Nanobody substitutions against a Rhodococcus envelope stress response protein

An aspartate stood out on a helix of the target, an Asp23/Gls24 family envelope stress response protein from Rhodococcus, placing a negative charge among leucine, alanine and serine side chains. The starting nanobody met it with a framework arginine. All structures here were predicted, and every change in binding was computed from them rather than measured.

Target sequence: MNPGSAAQANAADLVVDAALSVPGVVGLHRGAFGEVATYLPGRRVEGVRLTDQLCAVHIVVRIPADLPAVADAVRVRVSPLVDVPVQVTIEDVHAGEREGAPS

Starting nanobody: EVQVVESGGGLVQPGGSLRLSCAASGFTSDSSKLVMGWYRQAPGNQHERVAIILPGDYTVYPDSVKGRFTISRDNAKNTGYLQMNSLKSEDTAVYYCAALNPKTDDYYYWGQGTQVTVSS

Computed backbone of the complex, before any changes:
């Protein structure tokens, strides 16, 4: 039994999960021109450029935060998922949400 | 051969707790190197991932279960777990465990599913 396309694993998707697992990371960033992406059949994974030489991960971080420490944590958590060096870039920061949404 | 088998489903009242187990066997790698996840499907809905655990035991949850569900694993037993607390009627679904080796596999190995029903 296969629960459908949401179950399909790809290294770039796992890299996104690892990045989002880091406290303070609120999202991935596709670069100013959408250039940071991994292209797959019928879709693309934004914020991760995974090649046979490099895994580039571009993130958005909620402030206040120790930005170098957040970037390092992302690199550490992504590294076991790929066979190439990992490069993390913080493209943008957010001050956080101000909604009164339930938790 | 690789096998993934869920257990621990059942009927529970709202506000209750339940712990699901996922026995993974036949992988050539140590279970600490696997990606393991829990997905659920209610009738008429798409599959929803409710937890994932990565090498290094880092975890990701959607907002719908964050703070209530906890994924973990016991590498000595090659077994993953999903602890579900503060259960709600909307948590009613068939729950599936999924596992893969991120270095070698392009797809998850799936179990047959275990029913969780939250009803008063």
């Amino acid at each position: 039994m296969n629960p459908g396309s949401a179950a399909q694993a790809n290294a770039a998707d796992l890299v996104v999960d690892a990045a989002l697992s880091v406290p303070g990371v609120v999202g991935l960033h596709r670069g100013a021109f959408g250039e940071v992406a991994t292209y797959l059949p019928g879709r693309r994974v934004e914020g991760v450029r995974l090649t046979d030489q490099l895994c580039a991960v571009h993130i958005v971080v909620r402030i206040p935060a120790d930005l170098p420490a957040v970037a390092d944590a992302v690199r550490v958590r992504v590294s076991p998922l790929v066979d190439v060096p990992v490069q993390v870039t913080i493209e943008d920061v957010h001050a956080g949400e101000r909604e009164g949404a339930p938790s | 051969e690789v096998q993934v088998v869920e257990s621990g489903g059942g009927l529970v009242q709202p506000g209750g707790s339940l712990r699901l187990s996922c026995a993974a066997s036949g992988f050539t790698s140590d279970s600490s190197k696997l990606v393991m996840g829990w997905y659920r499907q209610a009738p008429g809905n798409q599959h929803e991932r409710v937890a994932i655990i990565l090498p290094g035991d880092y975890t990701v949850y959607p907002d719908s279960v964050k703070g209530r569900f906890t994924i973990s694993r016991d590498n000595a037993k090659n077994t993953g777990y999903l602890q579900m607390n503060s259960l709600k009627s909307e948590d009613t679904a068939v729950y599936y465990c999924a596992a893969l080796n991120p270095k070698t596999d392009d797809y998850y190995y799936w179990g047959q599913g275990t029913q969780v029903t939250v009803s008063s």

Residues were numbered sequentially along each chain, not by an antibody scheme. Each round made one substitution in the nanobody, always starting from the best design so far.

Round 1 put phenylalanine in place of Val35, a CDR1 residue that rested against target Leu14. Relative to the starting design, this greatly weakened the predicted association. The variant could not be placed reliably on the target, so its contacts were unknown, but a ring may have been too bulky for the space valine filled.

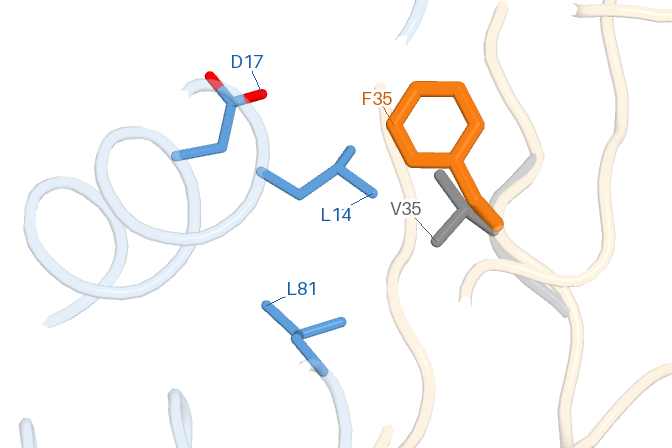
Phenylalanine (orange) in place of Val35 (gray), overlaid on the earlier pose, with target Leu14, Asp17 and Leu81 in blue. Dashes in these pictures mark polar contacts in a single prediction; the discussion ignores those that don't recur across predictions.

Round 2 tried leucine in place of Ile52, which lay in CDR2 against target Asp17. The change seemed to hurt predicted binding badly, and no dependable binding geometry emerged. Since the two side chains are isomers, shape was the likely issue: isoleucine branches next to the backbone and leucine one carbon farther out.

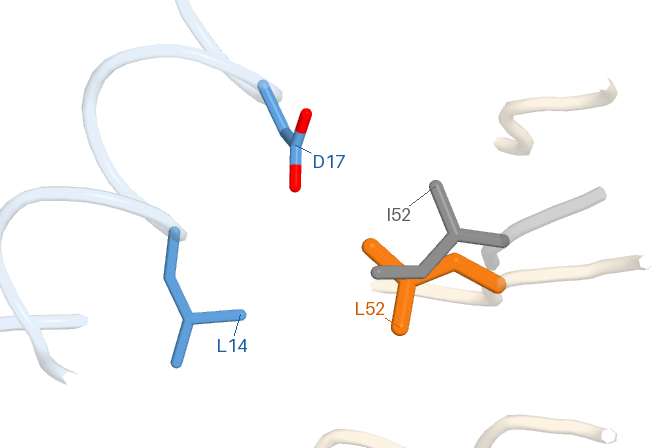
Leucine in place of Ile52, with target Leu14 and Asp17.

Round 3 put aspartate in place of Val35, the CDR1 contact with target Leu14. The model suggested that this severely hindered recognition of the target. The position of the nanobody became uncertain. A carboxylate would probably have lost water beside the leucine without gaining a partner, and it may also have been repelled by target Asp17.

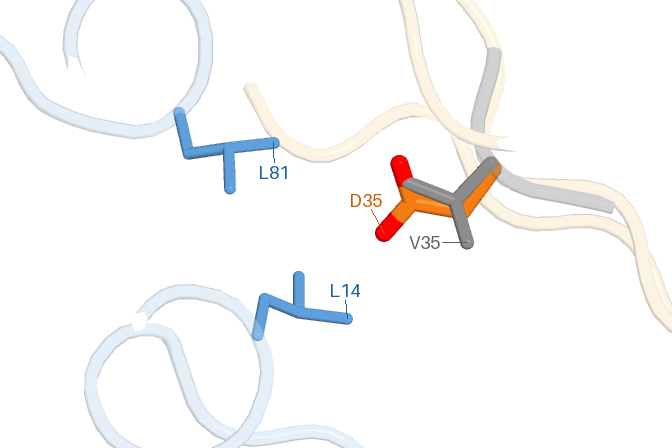
Aspartate in place of Val35, overlaid on the earlier pose, with target Leu14 and Leu81.

Round 4 introduced isoleucine in place of Tyr58, a CDR2 residue lying against target Arg77. Compared with the best design so far, still the original, the substitution weakened the computed association. No trustworthy complex was obtained. A flat aromatic ring can lie along an arginine and attract its positive charge, which a branched aliphatic chain may have failed to imitate.

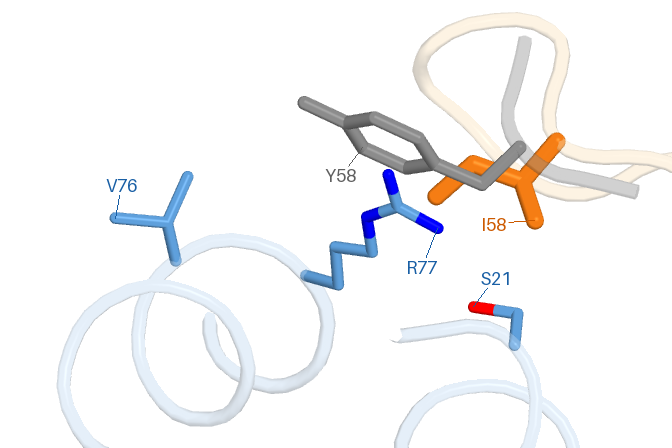
Isoleucine in place of Tyr58, with target Ser21, Val76 and Arg77.

Round 5 put isoleucine in place of Tyr108, which reached from CDR3 to Ala7 and Ala9 in the target's N-terminal loop. The change seemed to do essentially nothing to predicted binding and was not kept. Isoleucine still touched Ala9 and shared a backbone-to-backbone hydrogen bond with Ala7, while nanobody Trp110 lost its contact with that alanine. The gains and losses may have cancelled.

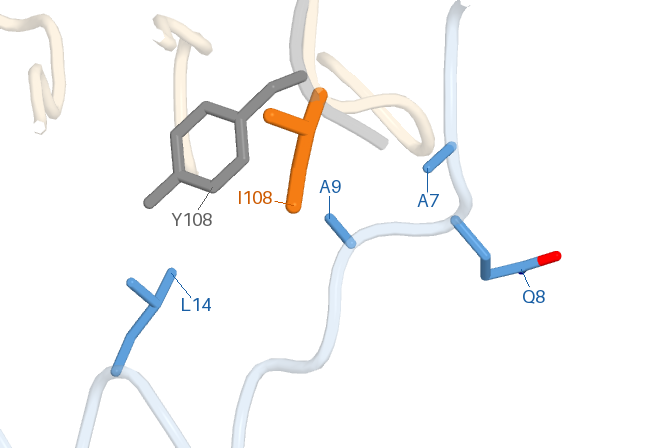
Isoleucine in place of Tyr108, with target Ala7, Gln8, Ala9 and Leu14.

Round 6 tried aspartate in place of Tyr107, a CDR3 residue that only grazed target Gln8 and Ala9. The model suggested that this enhanced recognition, and the variant became the best design so far. The aspartate merely brushed Ala9, so direct contacts did not explain the gain. A small, well-hydrated side chain may simply have suited the rim of the interface.

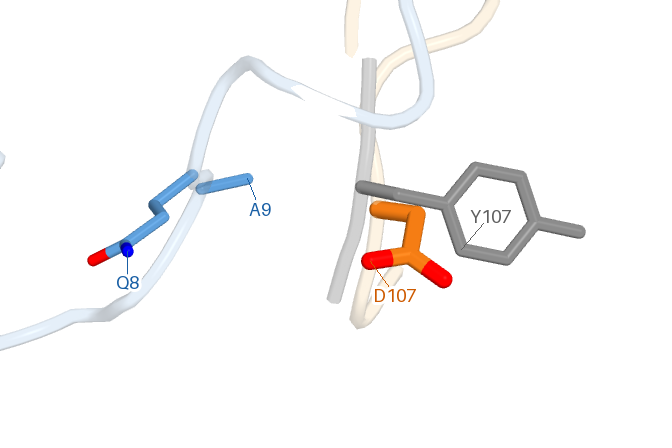
Aspartate in place of Tyr107, with target Gln8 and Ala9.

Round 7, with Asp107 carried forward, put tyrosine in place of Val35 opposite target Leu14. Relative to the best design so far, this weakened the modelled association. Tyrosine kept the Leu14 contact and also touched and hydrogen-bonded to target Asp17, but nanobody Pro55 came away from target Pro80. Making room for the ring probably cost more than the hydrogen bond returned.

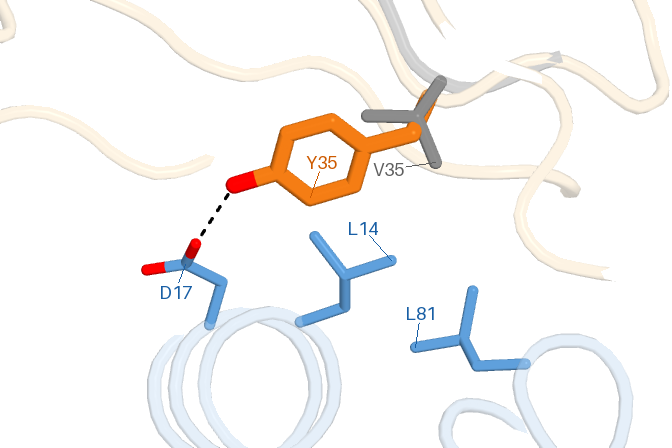
Tyrosine in place of Val35, with target Leu14, Asp17 and Leu81.

Round 8 put glutamate in place of Tyr58, the CDR2 neighbour of target Arg77. In the prediction, the change seemed to hurt a great deal. A salt bridge might have looked attractive on paper, but the variant found no convincing position on the target. Exposed charge pairs compete with water, and one may have been a poor trade for the broad surface of the ring.

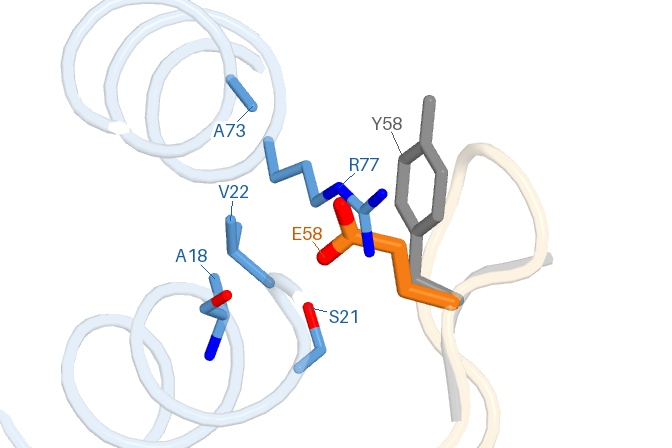
Glutamate in place of Tyr58, overlaid on the earlier pose, with target residues including Ala18, Ser21 and Arg77.

Round 9 tried aspartate in place of Tyr58, again facing target Arg77. The model suggested that this strongly hindered recognition, and the complex was too uncertain for contacts to be read. Aspartate offered the same charge as glutamate with less reach, so its result supported the inference that charge could not stand in for the lost packing.

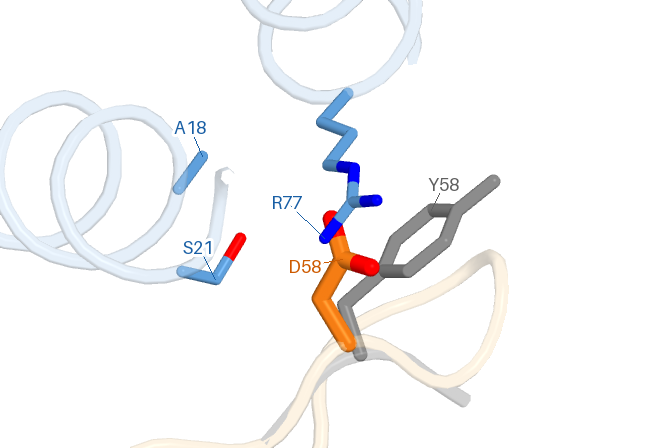
Aspartate in place of Tyr58, overlaid on the earlier pose, with target Ala18, Ser21 and Arg77.

Round 10 introduced leucine in place of Tyr58 at the same contact with target Arg77. Against the best design so far, the predicted association was much weaker. Once more there was no reliable arrangement of the two proteins. Hydrophobicity alone was apparently insufficient, perhaps because leucine had no flat face to present to the arginine.

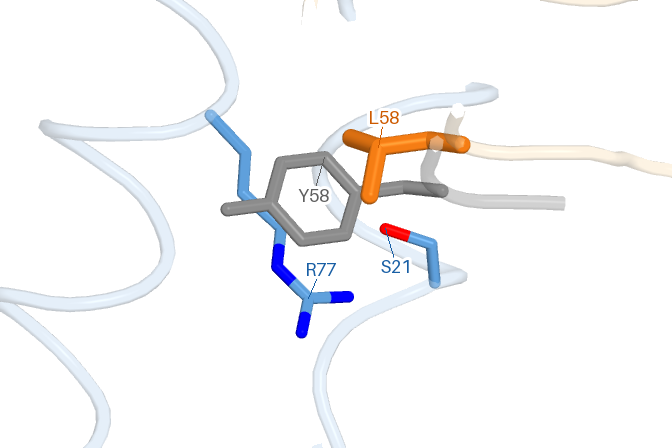
Leucine in place of Tyr58, with target Ser21 and Arg77.

Round 11 put asparagine in place of Asp106, a CDR3 residue in glancing contact with target Ala9. The change seemed to help predicted binding and was carried forward alongside Asp107. Asparagine touched Ala9 just as lightly, while nanobody framework residue His47 gained a contact with target Ala7. Removing one of two adjacent negative charges may have relaxed the loop, although the contacts did not establish this.

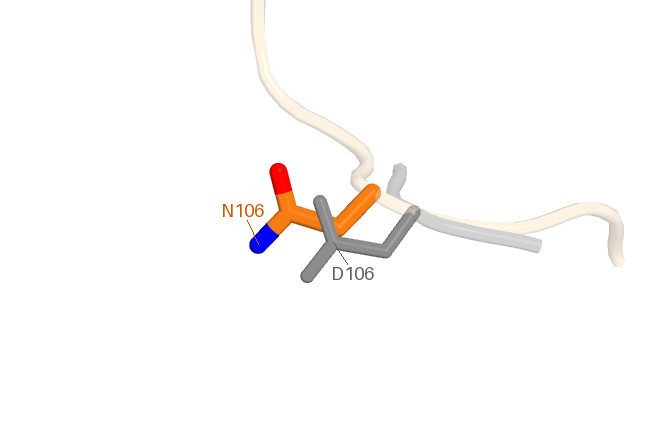
Asparagine in place of Asp106, with no target residue near enough to be drawn.

Round 12 tried isoleucine in place of Leu34, a CDR1 residue with no consistent contact with the target. The model suggested that recognition was about the same, and leucine was retained. Isoleucine did not engage the target either, which probably explained why exchanging these similar side chains mattered so little.

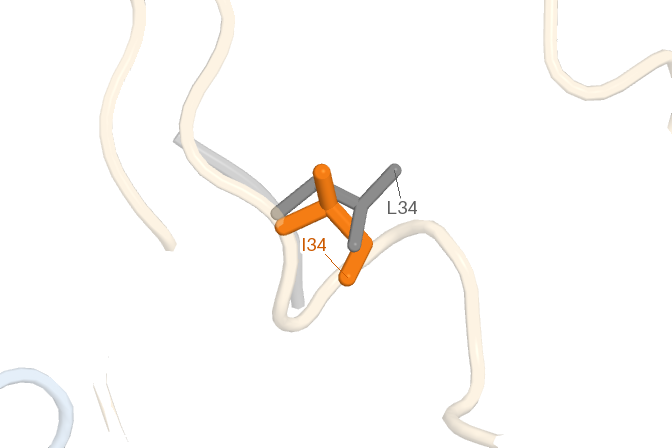
Isoleucine in place of Leu34, with no target residue within drawing range.

Round 13 returned to leucine in place of Tyr58, the partner of target Arg77, now in the nanobody carrying both Asn106 and Asp107. Relative to that design, the substitution weakened the computed association. This time leucine could be seen resting against Arg77, but nanobody Lys103 lost its salt bridge to target Asp83. A different fit in CDR2 may have shifted the nanobody enough to disturb CDR3.

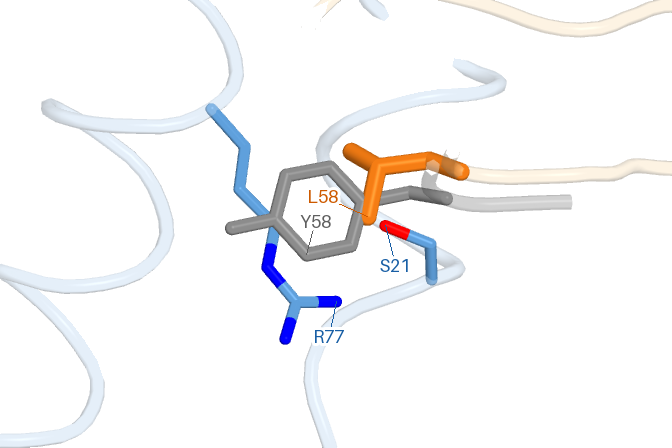
Leucine in place of Tyr58, shown beside target Ser21 and Arg77.

Round 14 put asparagine in place of Lys103. This CDR3 lysine lay against target Pro80, hydrogen-bonded to the backbone of target Ser79 and Val82, and formed the salt bridge with Asp83. The change seemed to hurt modelled binding severely. Asparagine made only a hydrogen bond to the Pro80 backbone, and a new one from nanobody Asp107 to the backbone of target Ala9 did not compensate. The short, neutral amide presumably lacked both the reach and the charge needed here.

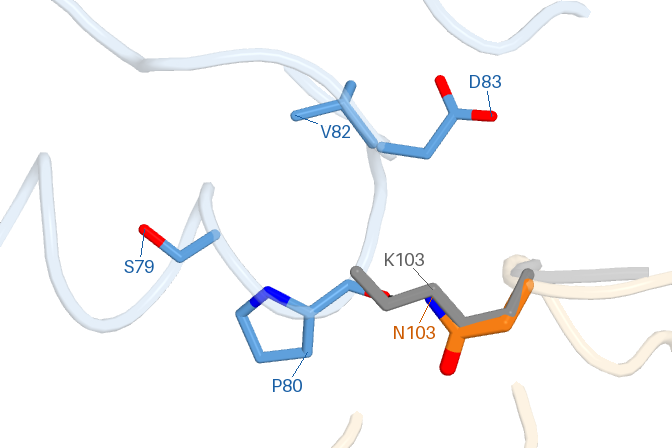
Asparagine in place of Lys103, with target Ser79, Pro80, Val82 and Asp83.

Round 15 tried leucine in place of Val35, against target Leu14. The model suggested that this greatly hindered recognition, and it gave no credible placement for the variant. Leucine preserved the hydrophobic character of the position, so its extra length or different branching was the more likely cause.

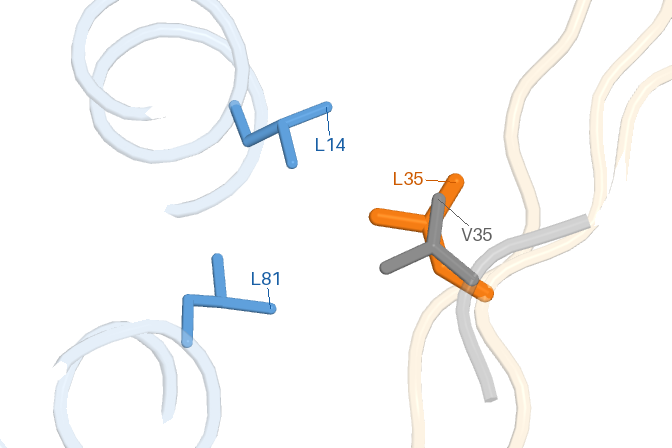
Leucine in place of Val35, with target Leu14 and Leu81.

Round 16 put isoleucine in place of Val35 at the same contact with target Leu14. Compared with the best design so far, this sharply weakened the predicted association and left the binding geometry unresolved. Isoleucine kept the branching of valine and added just one carbon, which suggested very little spare room. The larger tyrosine may have been partly rescued by its hydrogen bond to target Asp17.

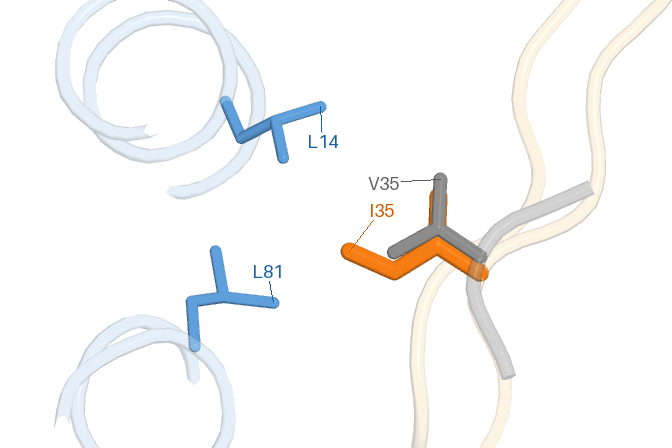
Isoleucine in place of Val35, with target Leu14 and Leu81.

Round 17 introduced tyrosine in place of Ile52, which by then only skimmed target Leu14 and Asp17 from CDR2. The change seemed to do great harm to computed binding. Tyrosine made just a faint contact with Asp17, and the salt bridge from nanobody Lys103 to target Asp83 disappeared. Together with the earlier leucine result, this suggested that the shape of isoleucine helped to seat the nanobody despite its light contacts.

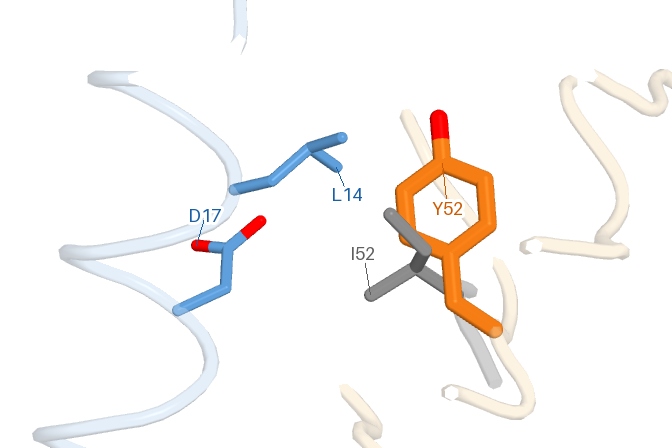
Tyrosine in place of Ile52, with target Leu14 and Asp17.

Round 18 put glutamine in place of Asn101, a CDR3 residue without any lasting target contact. The model suggested that this enhanced recognition, and the substitution was kept. Glutamine made no steady contact either, but nanobody Leu100 now met target Ala9, and Lys103 settled against target Leu81 and Asp83. In exchange, nanobody His47 and Pro55 lost their respective contacts with target Ala7 and Pro80, and Lys103 lost its hydrogen bond to the target Val82 backbone. The benefit was probably indirect, through a reshaping of CDR3.

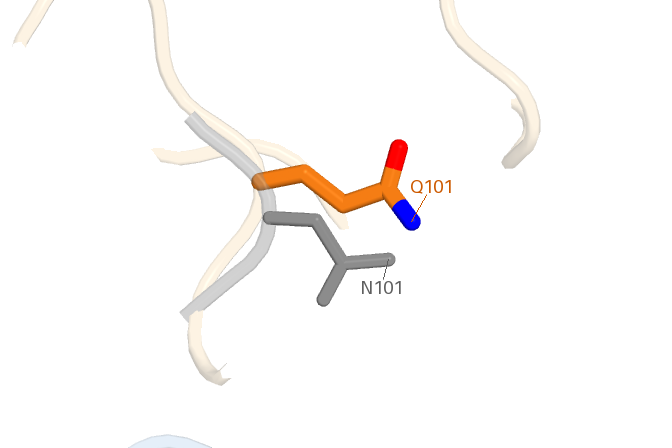
Glutamine in place of Asn101, with no target residue close enough to appear.

Round 19 tried phenylalanine in place of Tyr58, which still lay against target Arg77. Relative to the best design so far, this did not appreciably alter the predicted association, and tyrosine stayed. Phenylalanine maintained the Arg77 contact, while nanobody His47 gained one with target Pro3. Because every nonaromatic replacement had fared worse, the ring appeared to matter and the hydroxyl to be dispensable.

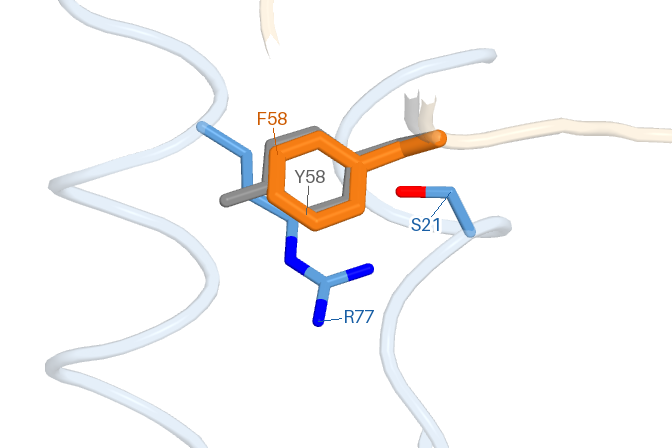
Phenylalanine in place of Tyr58, with target Ser21 and Arg77.

The best design overall came from round 18 and carried glutamine in place of Asn101, asparagine in place of Asp106 and aspartate in place of Tyr107. Its predicted binding was far better than that of the starting nanobody, and its interface was modelled with confidence.

Final nanobody: EVQVVESGGGLVQPGGSLRLSCAASGFTSDSSKLVMGWYRQAPGNQHERVAIILPGDYTVYPDSVKGRFTISRDNAKNTGYLQMNSLKSEDTAVYYCAALQPKTDNDYYWGQGTQVTVSS

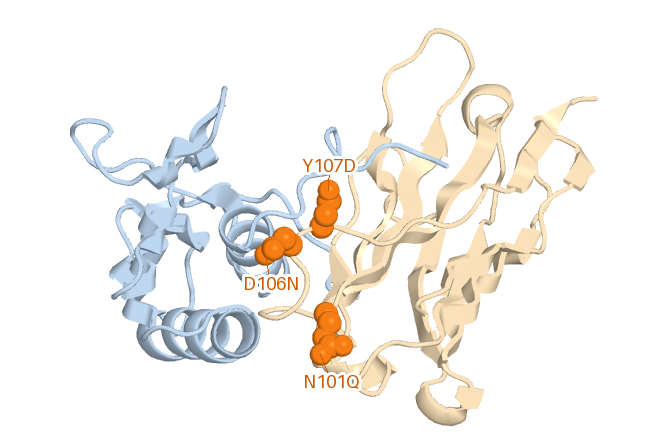
The whole final complex, with the target in pale blue, the nanobody in pale orange and the side chains that differ from the start as orange spheres.

The predictions favored a binder that fitted closely along the target helix bearing Leu14 and Asp17. On the nanobody, that meant a small hydrophobic valine at position 35 and isoleucine at 52. They also favored an aromatic ring at 58 against target Arg77, and a long, positively charged lysine at 103 running along target Pro80 to Asp83. Position 108, beside the target's N-terminal alanines, accepted either tyrosine or isoleucine. Other nanobody contacts were never tested by substitution, including the Arg49 salt bridge to target Asp17, Leu54 and Val60 on the same helix, and Pro55 and Pro102 against target Leu81.

The changes to avoid, by these predictions, were extra bulk or a negative charge at nanobody position 35, a reshaped side chain at 52, an acidic or aliphatic residue at 58, and a short neutral one at 103. What they favored was keeping those contacts intact while adjusting CDR3 positions that scarcely touched the target, with polar amides at 101 and 106 and a small acidic side chain at 107.